# Reading a minibinder's interface with Csal_2524

The target is Csal_2524, a nucleotide-binding protein from Chromohalobacter salexigens. Its site combines a short stretch of helix with neighbouring loops.

Target sequence: MPSFDIVSEFDKHEASNAVDQANREIQTRFDFRGVTASFTLEGETVTLEAEVDFQLKQMLDVLRNKLIARGIDARCMDIKEPVTSGVRAHQEVVLKQGLEQPECKDIVKRLKEAKLKVQAQIQGDKVRVTGKKRDELQQAIALLKSDAGPELALQYTNFRD

Starting binder, 63 residues: GPKTVEELIADVEGFIAGYKDYMAERKDYPSGERALTPRVRAVFERRIRIFRAQLAELRRMLQ

Predicted starting complex, target first:
């Protein structure tokens, strides 16, 4: 039976490149002259550092744009609340890798409620969708990509017959 | 391409407006991480002063 996997993954090398580009932009922006600000990627967490939270807000827009330019869906960003420590402000952005159980359950629920002719099974950090015809699989993908779909960075892979 | 002096003026005016608007919004947060503490106010006011000086220089270039 035809099947595919729903995943939420990003390329770590491209994430590193995006962070490098974000740092280079901050070094050249007119509104950041004389501001000590940086992005640091460690593991899957990007730490933003600046003087005040307003500057962090501007830096978040830069980071989001660089991630998008590198093919990383910004919906994988888990943006933590900013923290002021002494004379600096910091903010963590976790780049989520893999689907969490609540997210998998939400996807399965959405497919079931739309009464699509597919079966969806949670397999760890991904969801496998099986149907009789490729058209039925394409309807599932269309739903998840639509305005009625979840706010998740989803990819559709591992297509089989 | 390189920006014109007029485009730079518009950018700097936007930077000033951004800091002023965000500072005004913080009046709604009397405490916590979003509060307009004396330290945060000083940073905002310093950035605005720097931009105003830059704006004056740019406007002089058009005379």
């Amino acid at each position: 039976m035809p099947s595919f996997d729903i995943v939420s993954e990003f390329d770590k090398h491209e994430a590193s490149n995006a962070v490098d580009q974000a740092n280079r932009e901050i070094q050249t922006r007119f509104d950041f002259r004389g501001v000590t600000a940086s992005f640091t990627l460690e593991g899957e967490t990007v730490t933003l550092e600046a003087e005040v939270d307003f500057q962090l807000k501007q830096m978040l827009d830069v980071l989001r744009n660089k991630l998008i330019a590198r093919g990383i869906d910004a919906r994988c960003m888990d943006i933590k609340e900013p923290v002021t420590s002494g004379v600096r402000a910091h903010q963590e952005v976790v780049l989520k890798q893999g689907l969490e159980q609540p997210e998998c359950k939400d996807i399965v629920k959405r497919l079931k409620e739309a009464k699509l002719k597919v079966q969806a099974q949670i397999q760890g950090d991904k969801v496998r969708v099986t149907g009789k015809k490729r058209d039925e699989l394409q309807q599932a993908i269309a739903l998840l990509k639509s305005d009625a779909g979840p706010e998740l960075a989803l990819q559709y892979t591992n297509f089989r017959d | 391409g390189p920006k014109t002096v007029e485009e730079l003026i518009a950018d700097v005016e936007g930077f000033i407006a951004g800091y002023k608007d965000y500072m005004a919004e913080r009046k709604d947060y009397p405490s916590g991480e979003r509060a307009l503490t004396p330290r945060v106010r000083a940073v905002f006011e310093r950035r605005i002063r720097i931009f105003r000086a830059q704006l004056a220089e740019l406007r002089r270039m058009l005379q």

The target offers a loop bearing Phe30 and Asp31, a segment from Glu51 to Gln55, and a loop around Thr84. The binder meets these with two helices and their connecting loop. All structures and outcomes here come from computation rather than experiment. Each round applies its mutations to the binder in the best design so far.

## Round 1

Binder Phe15 rests against target Phe30 and Asp31, while binder Arg47 touches target Val35 and hydrogen-bonds to the backbone of Asp31 and Arg33. What do F15W and R47Q do?

Result: The modelled interface is about the same, so the starting design stays. Trp15 keeps the same partners, suggesting room for a larger ring. Gln47 loses the bond to target Asp31 but retains the other contacts.

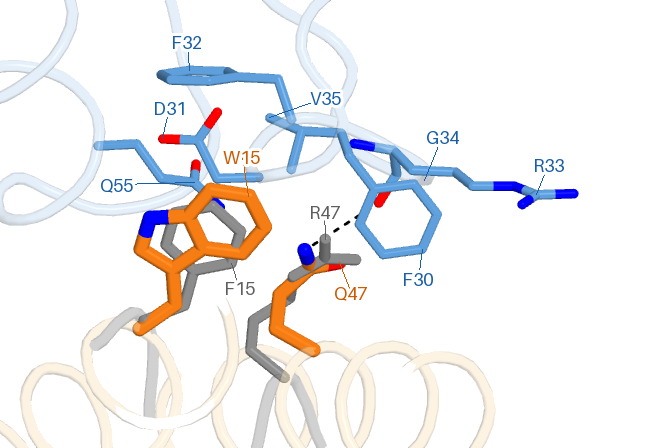
R47Q and F15W near target Phe30, Asp31 and Arg33, with old side chains gray, new ones orange and target residues blue. Each close-up shows one of several predicted models, with close polar atoms joined by dashes; the text goes by what most predictions agree on, which may be fewer bonds.

## Round 2

Binder Met23, in the first helix, has no lasting target contact. What if M23R accompanies R47Q, which again replaces the arginine bonded to the target's backbone?

Result: The modelled interface improves slightly, and both mutations carry forward. Gln47 bonds to the backbone of target Arg33, while Arg23 finds no regular partner. Binder Arg46 gains a bond to target Gly34's backbone, and binder Ile50 meets target Arg33. A closer fit along this loop may help, but neither mutation can take sole credit.

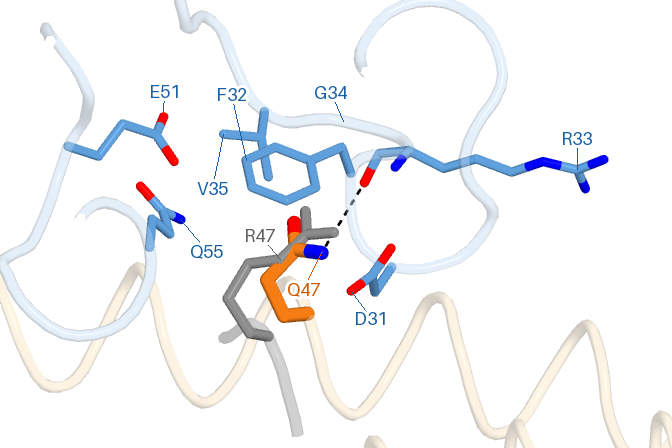
R47Q beside target Asp31, Arg33 and Val35.

## Round 3

In the binder's first helix, Val12 grazes target Phe30 and Gly18 grazes target Phe54. How do V12S and G18W fare?

Result: The modelled interface deteriorates sharply, and both are dropped. The binder cannot be placed reliably, so its contacts are unknown. Tryptophan may crowd target Phe54, although polar serine could also disturb hydrophobic packing.

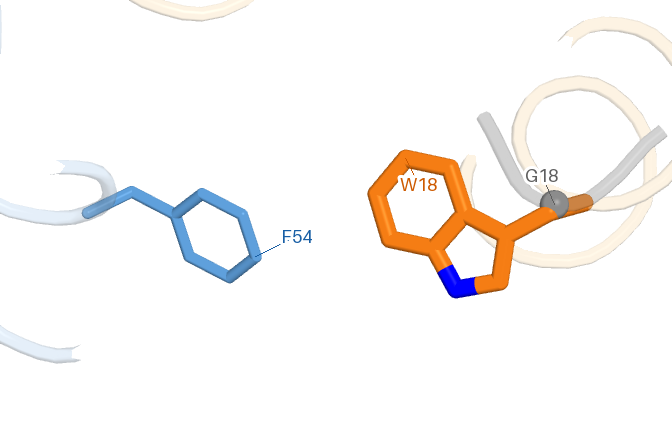
G18W near target Phe54, with the old binder laid onto the new pose.

## Round 4

Glu33, in the binder's loop, touches target Thr84 and hydrogen-bonds to its side chain and backbone. What follows from E33P?

Result: Little changes overall, and glutamate stays. Proline cannot make those bonds and has no lasting target contact. Either the bonds contribute little, or gains elsewhere, such as binder Gln47 touching target Val35, compensate.

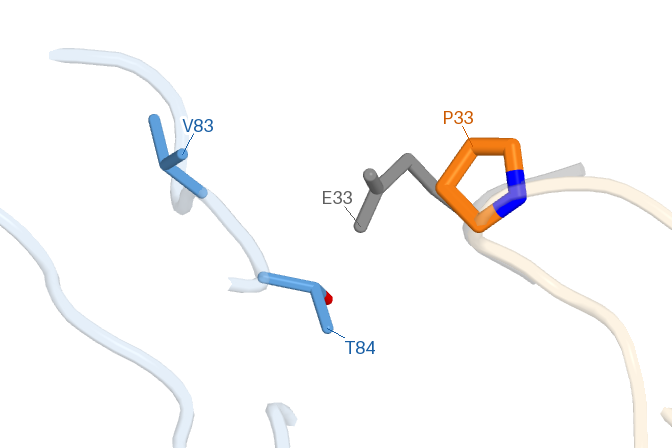
E33P with target Val83 and Thr84.

## Round 5

Gln54, in the binder's second helix, brushes target Phe30 and Arg33. What does Q54R do?

Result: The modelled interface improves greatly, and Q54R is kept. Arg54 lies against target Phe30, as binder Ile50 and Phe51 now do, and binder Gln47 adds a bond to target Asp31's backbone. Arginine's long chain and flat, positive tip suit an aromatic face, so it probably helps enclose the ring.

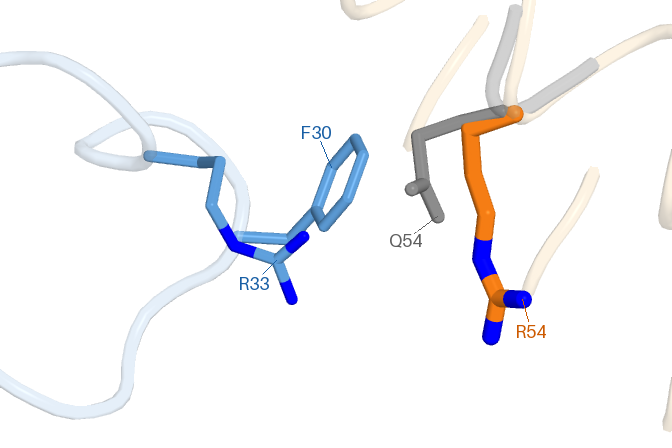
Q54R beside target Phe30 and Arg33.

## Round 6

Neither Leu8 in the binder's first helix nor Arg34 in its loop touches the target consistently. Do L8Q and R34N matter?

Result: The modelled interface holds level, and neither is retained. Gln8 stays clear of the target, and Asn34 only skims target Asp53. A new salt bridge between binder Glu25 and target Lys57 brings no evident net benefit.

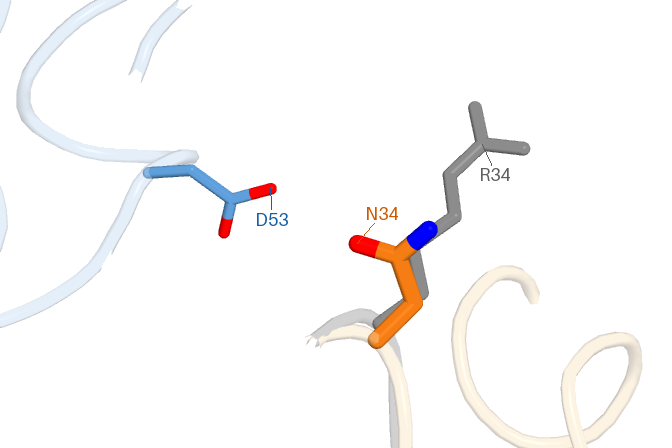
R34N near target Asp53.

## Round 7

Binder Gly18 lightly contacts target Phe54, and binder Glu33 now only grazes target Thr84. What happens with G18I and E33T?

Result: A large deterioration of the modelled interface rules out the pair. Ile18 presses on target Phe54, and Thr33 has no regular partner. Binder Tyr19 loses its hydrogen bond to target Gln55, while binder Tyr22 and Arg26 lose their polar links to target Asp53. Since position 33 tolerates proline, the likelier cause is bulk at position 18 displacing the first helix.

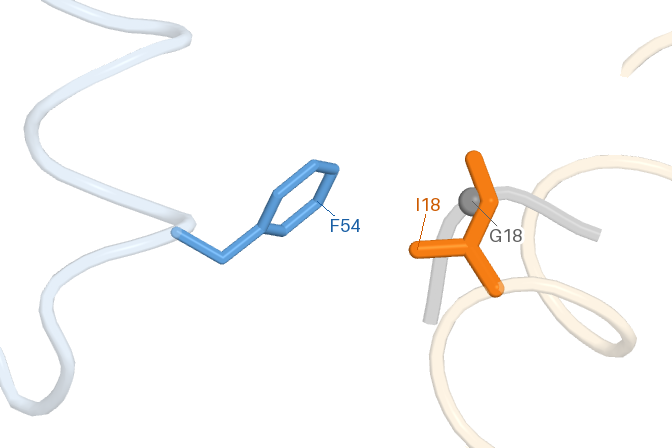
G18I beside target Phe54.

## Round 8

Binder Tyr22 touches target Val52 and Phe54 and hydrogen-bonds to Asp53. Binder Gln47 bonds to the target backbone at Asp31 and Arg33, and binder Phe51 covers target Phe30 and Asp31. How do Y22R, Q47I and F51N compare?

Result: The modelled interface comes out about even, so none is adopted. Arg22 forms a salt bridge with target Asp53 as binder Arg26 loses its own, and sits near the similarly positive target Lys57. Ile47 touches target Asp31, and Asn51 bonds to target Phe30's backbone. Gains and losses plausibly cancel.

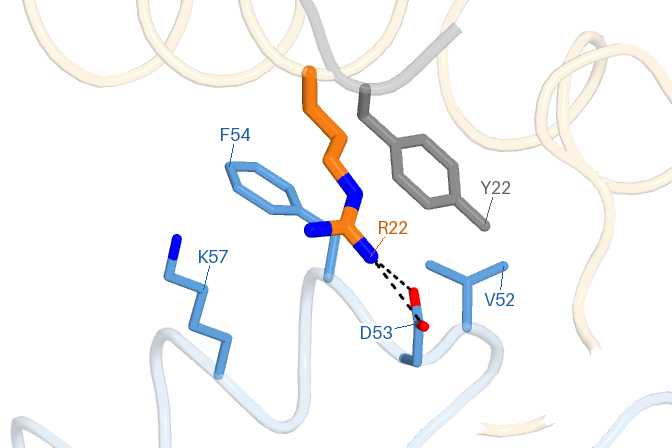
Y22R among target Val52, Asp53, Phe54 and Lys57.

## Round 9

Binder Phe15 contacts target Phe30 and Asp31, whereas binder Ile48 and Ala53 lack regular target partners. What comes of F15W, I48L and A53E?

Result: No appreciable change appears, and the best design so far stands. Trp15 again meets the same residues, apparently doing phenylalanine's job. Leu48 and Glu53 remain outside the interface.

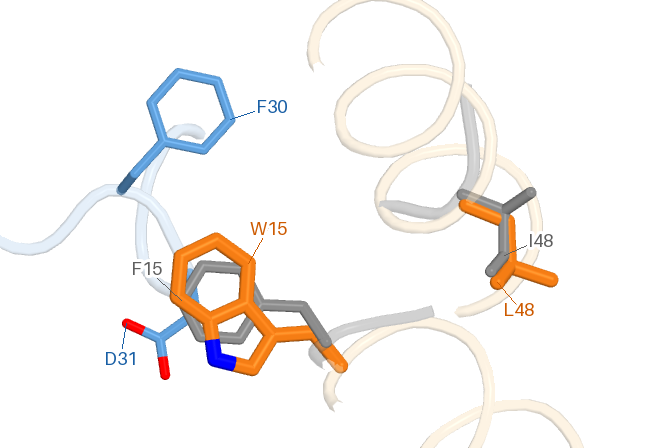
F15W and I48L with target Phe30 and Asp31.

## Round 10

Binder Glu33 sits just within reach of target Thr84. What does removing its charge with E33Q do?

Result: The modelled interface is essentially unchanged, and the mutation is set aside. Gln33 nestles against target Thr84 and bonds to its side chain and backbone, which suggests that these bonds add little.

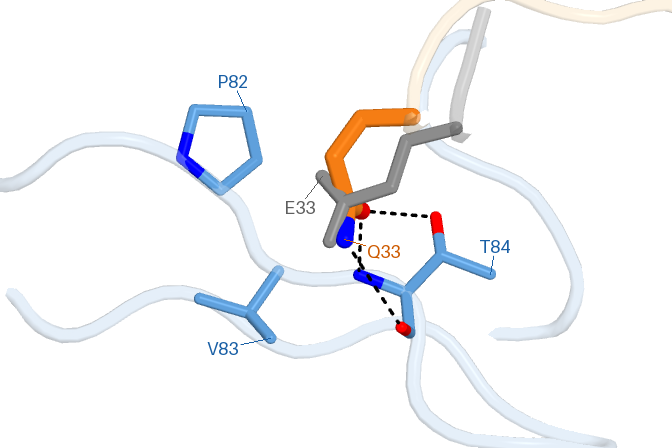
E33Q beside target Pro82, Val83 and Thr84.

## Round 11

In the binder's second helix, Val40 meets target Val52, and Gln47 bonds to the backbone of target Asp31 and Arg33. How do V40K and Q47W play out?

Result: The modelled interface deteriorates severely, and both are discarded. No dependable arrangement of the complex emerges. Tryptophan may be too large beside the target's loop, or lysine's charge may be poorly accommodated, but the effects cannot be separated.

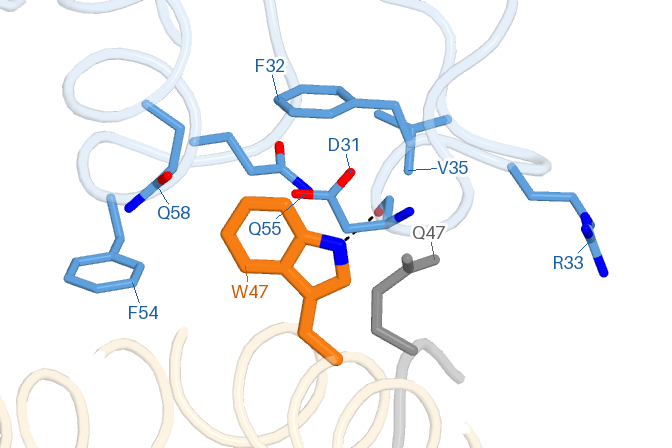
Q47W among target Asp31, Arg33, Val35 and Gln55.

## Round 12

Binder Glu33 still makes only glancing contact with target Thr84. What does a small hydrophobic residue, through E33V, offer?

Result: The modelled interface neither improves nor deteriorates appreciably, so glutamate remains. Val33 settles against target Pro82 and Val83, while binder Tyr22 switches its hydrogen bond from target Asp53 to Lys57. This looks like an even exchange.

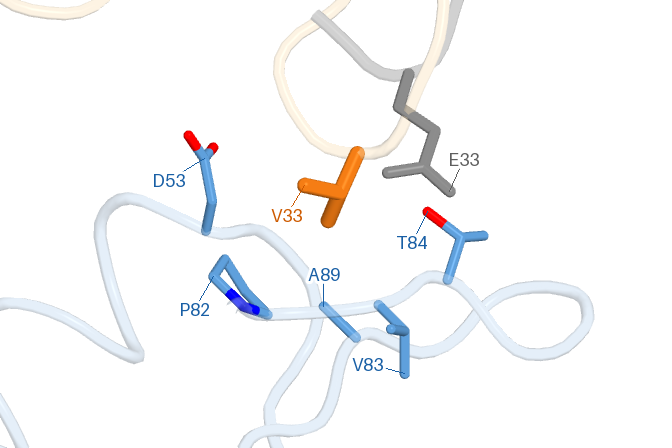
E33V with target Pro82, Val83 and Thr84.

## Round 13

Binder Gly18 skims target Phe54, while binder Tyr19 leans on that residue and hydrogen-bonds to target Gln55. What do G18V and Y19L bring?

Result: The modelled interface deteriorates greatly, and neither is kept. The binder's placement is too uncertain to read contacts. Crowding at position 18 would fit rounds 3 and 7, but leucine also lacks tyrosine's ring and hydroxyl, so either mutation could be responsible.

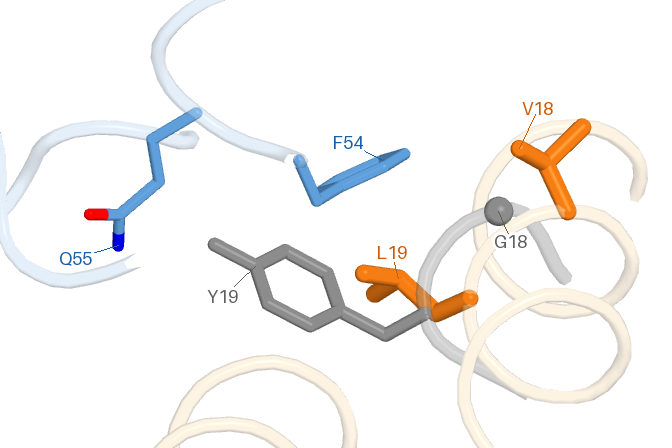
Y19L and G18V near target Phe54 and Gln55.

## Round 14

With Arg54 in the binder, its Glu33 merely brushes target Thr84. How does E33P fare in this setting?

Result: Again the modelled interface holds steady, and proline is not adopted. Pro33 keeps a faint contact with target Thr84, so the binder's loop seems to tolerate a more rigid residue.

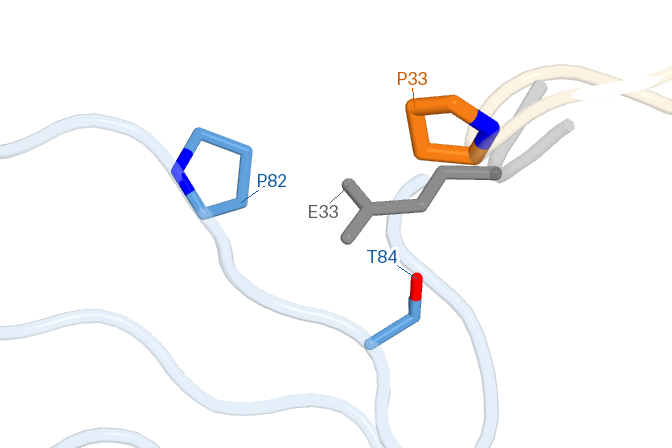
E33P near target Pro82 and Thr84.

## Round 15

Binder Arg34, in the loop, and Phe44 and Ile48, in the second helix, currently have no lasting target contacts. What is the effect of R34N, F44V and I48L?

Result: A slight improvement in the modelled interface carries all three forward. None of the new residues engages the target consistently, although binder Tyr22 adds packing against target Asp53. The contacts do not clearly explain the gain or single out a mutation.

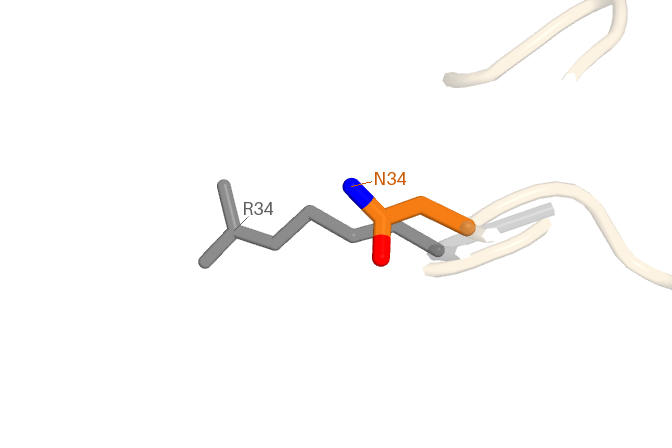
R34N, with no target residue close enough to be drawn.

## Round 16

Binder Glu33 now rests on target Thr84 and bonds to its backbone. What does E33P do here?

Result: The modelled interface stays comparable, and Glu33 is retained. Pro33 gives up the bond and only grazes target Thr84, further suggesting that this contact is dispensable.

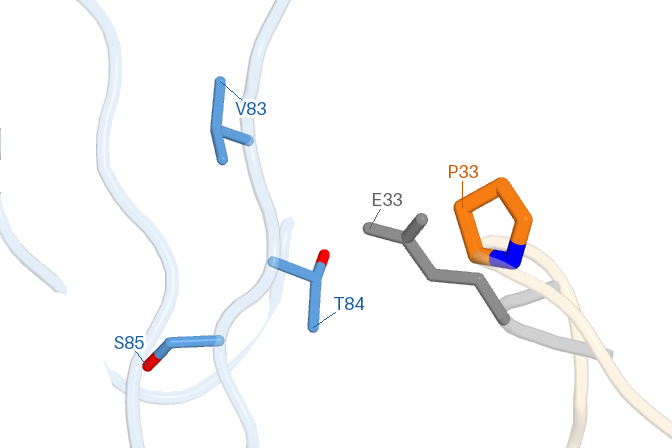
E33P beside target Val83, Thr84 and Ser85.

## Round 17

Binder Phe15 touches target Phe30 and Asp31, binder Val40 touches target Val52, and binder Leu48 has no regular target partner. What follows from F15W, V40E and L48I?

Result: The modelled interface is much as before, and none is carried forward. Trp15 and Glu40 keep their predecessors' partners, glutamate perhaps using its hydrocarbon stem, and Ile48 stays off the target. Binder Arg26 loses its salt bridge to target Asp53, while binder Gln47 gains contact with target Val35.

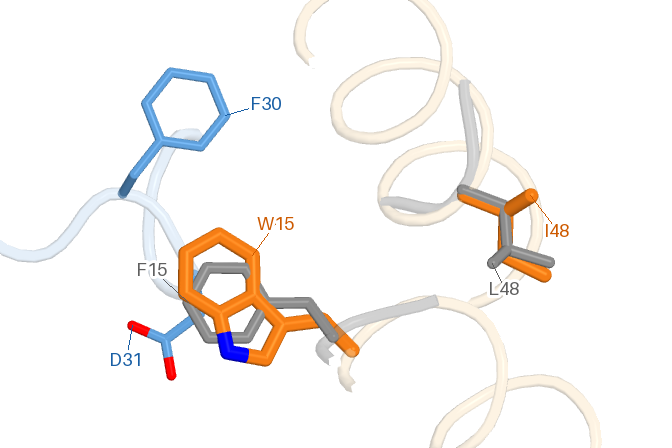
F15W and L48I with target Phe30 and Asp31.

## The best design overall

The design from round 15 ranks highest, carrying M23R, R34N, F44V, R47Q, I48L and Q54R. Its interface is confidently predicted and, in the model, greatly improved over the start.

Final sequence: GPKTVEELIADVEGFIAGYKDYRAERKDYPSGENALTPRVRAVVERQLRIFRARLAELRRMLQ

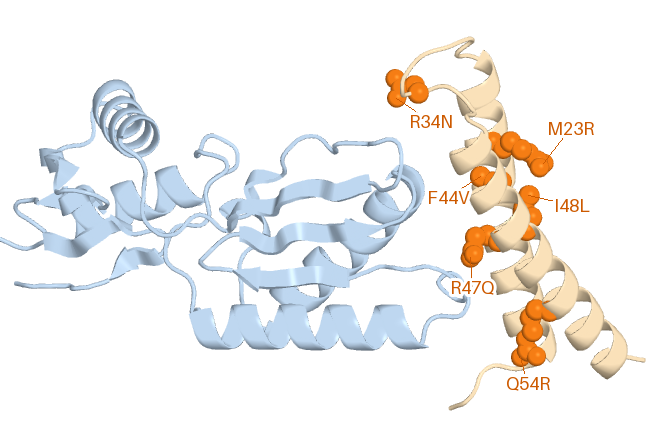
The whole final complex, with the target pale blue, the binder pale orange and side chains that differ from the start as orange spheres.

## What this target wants from a binder

The predictions favor surrounding target Phe30. Arginine at binder position 54 gives the clearest gain, working alongside hydrophobic Ile50 and Phe51 and an aromatic residue, phenylalanine or tryptophan, at 15. Binder Gln47 and Arg46 donate hydrogen bonds to the same loop's backbone, although isoleucine at 47 and asparagine at 51 are tolerated together with arginine at 22.

Along the target's Glu51 to Gln55 segment, the favored design mixes packing with polar contacts. Binder Tyr19 and Tyr22 meet target Phe54 while bonding to target Gln55 and Asp53, respectively. Binder Val40 and Val43 cover target Val52, and binder Arg26 and Arg46 pair with the acidic target Asp53 and Glu51. Binder position 33 is permissive, and extra contacts there bring no predicted advantage.

The predictions also favor keeping glycine at binder position 18, since every variant with a larger residue there fares far worse, though each includes another mutation. Avoid that bulk beside target Phe54, and avoid combining lysine at binder position 40 with tryptophan at 47.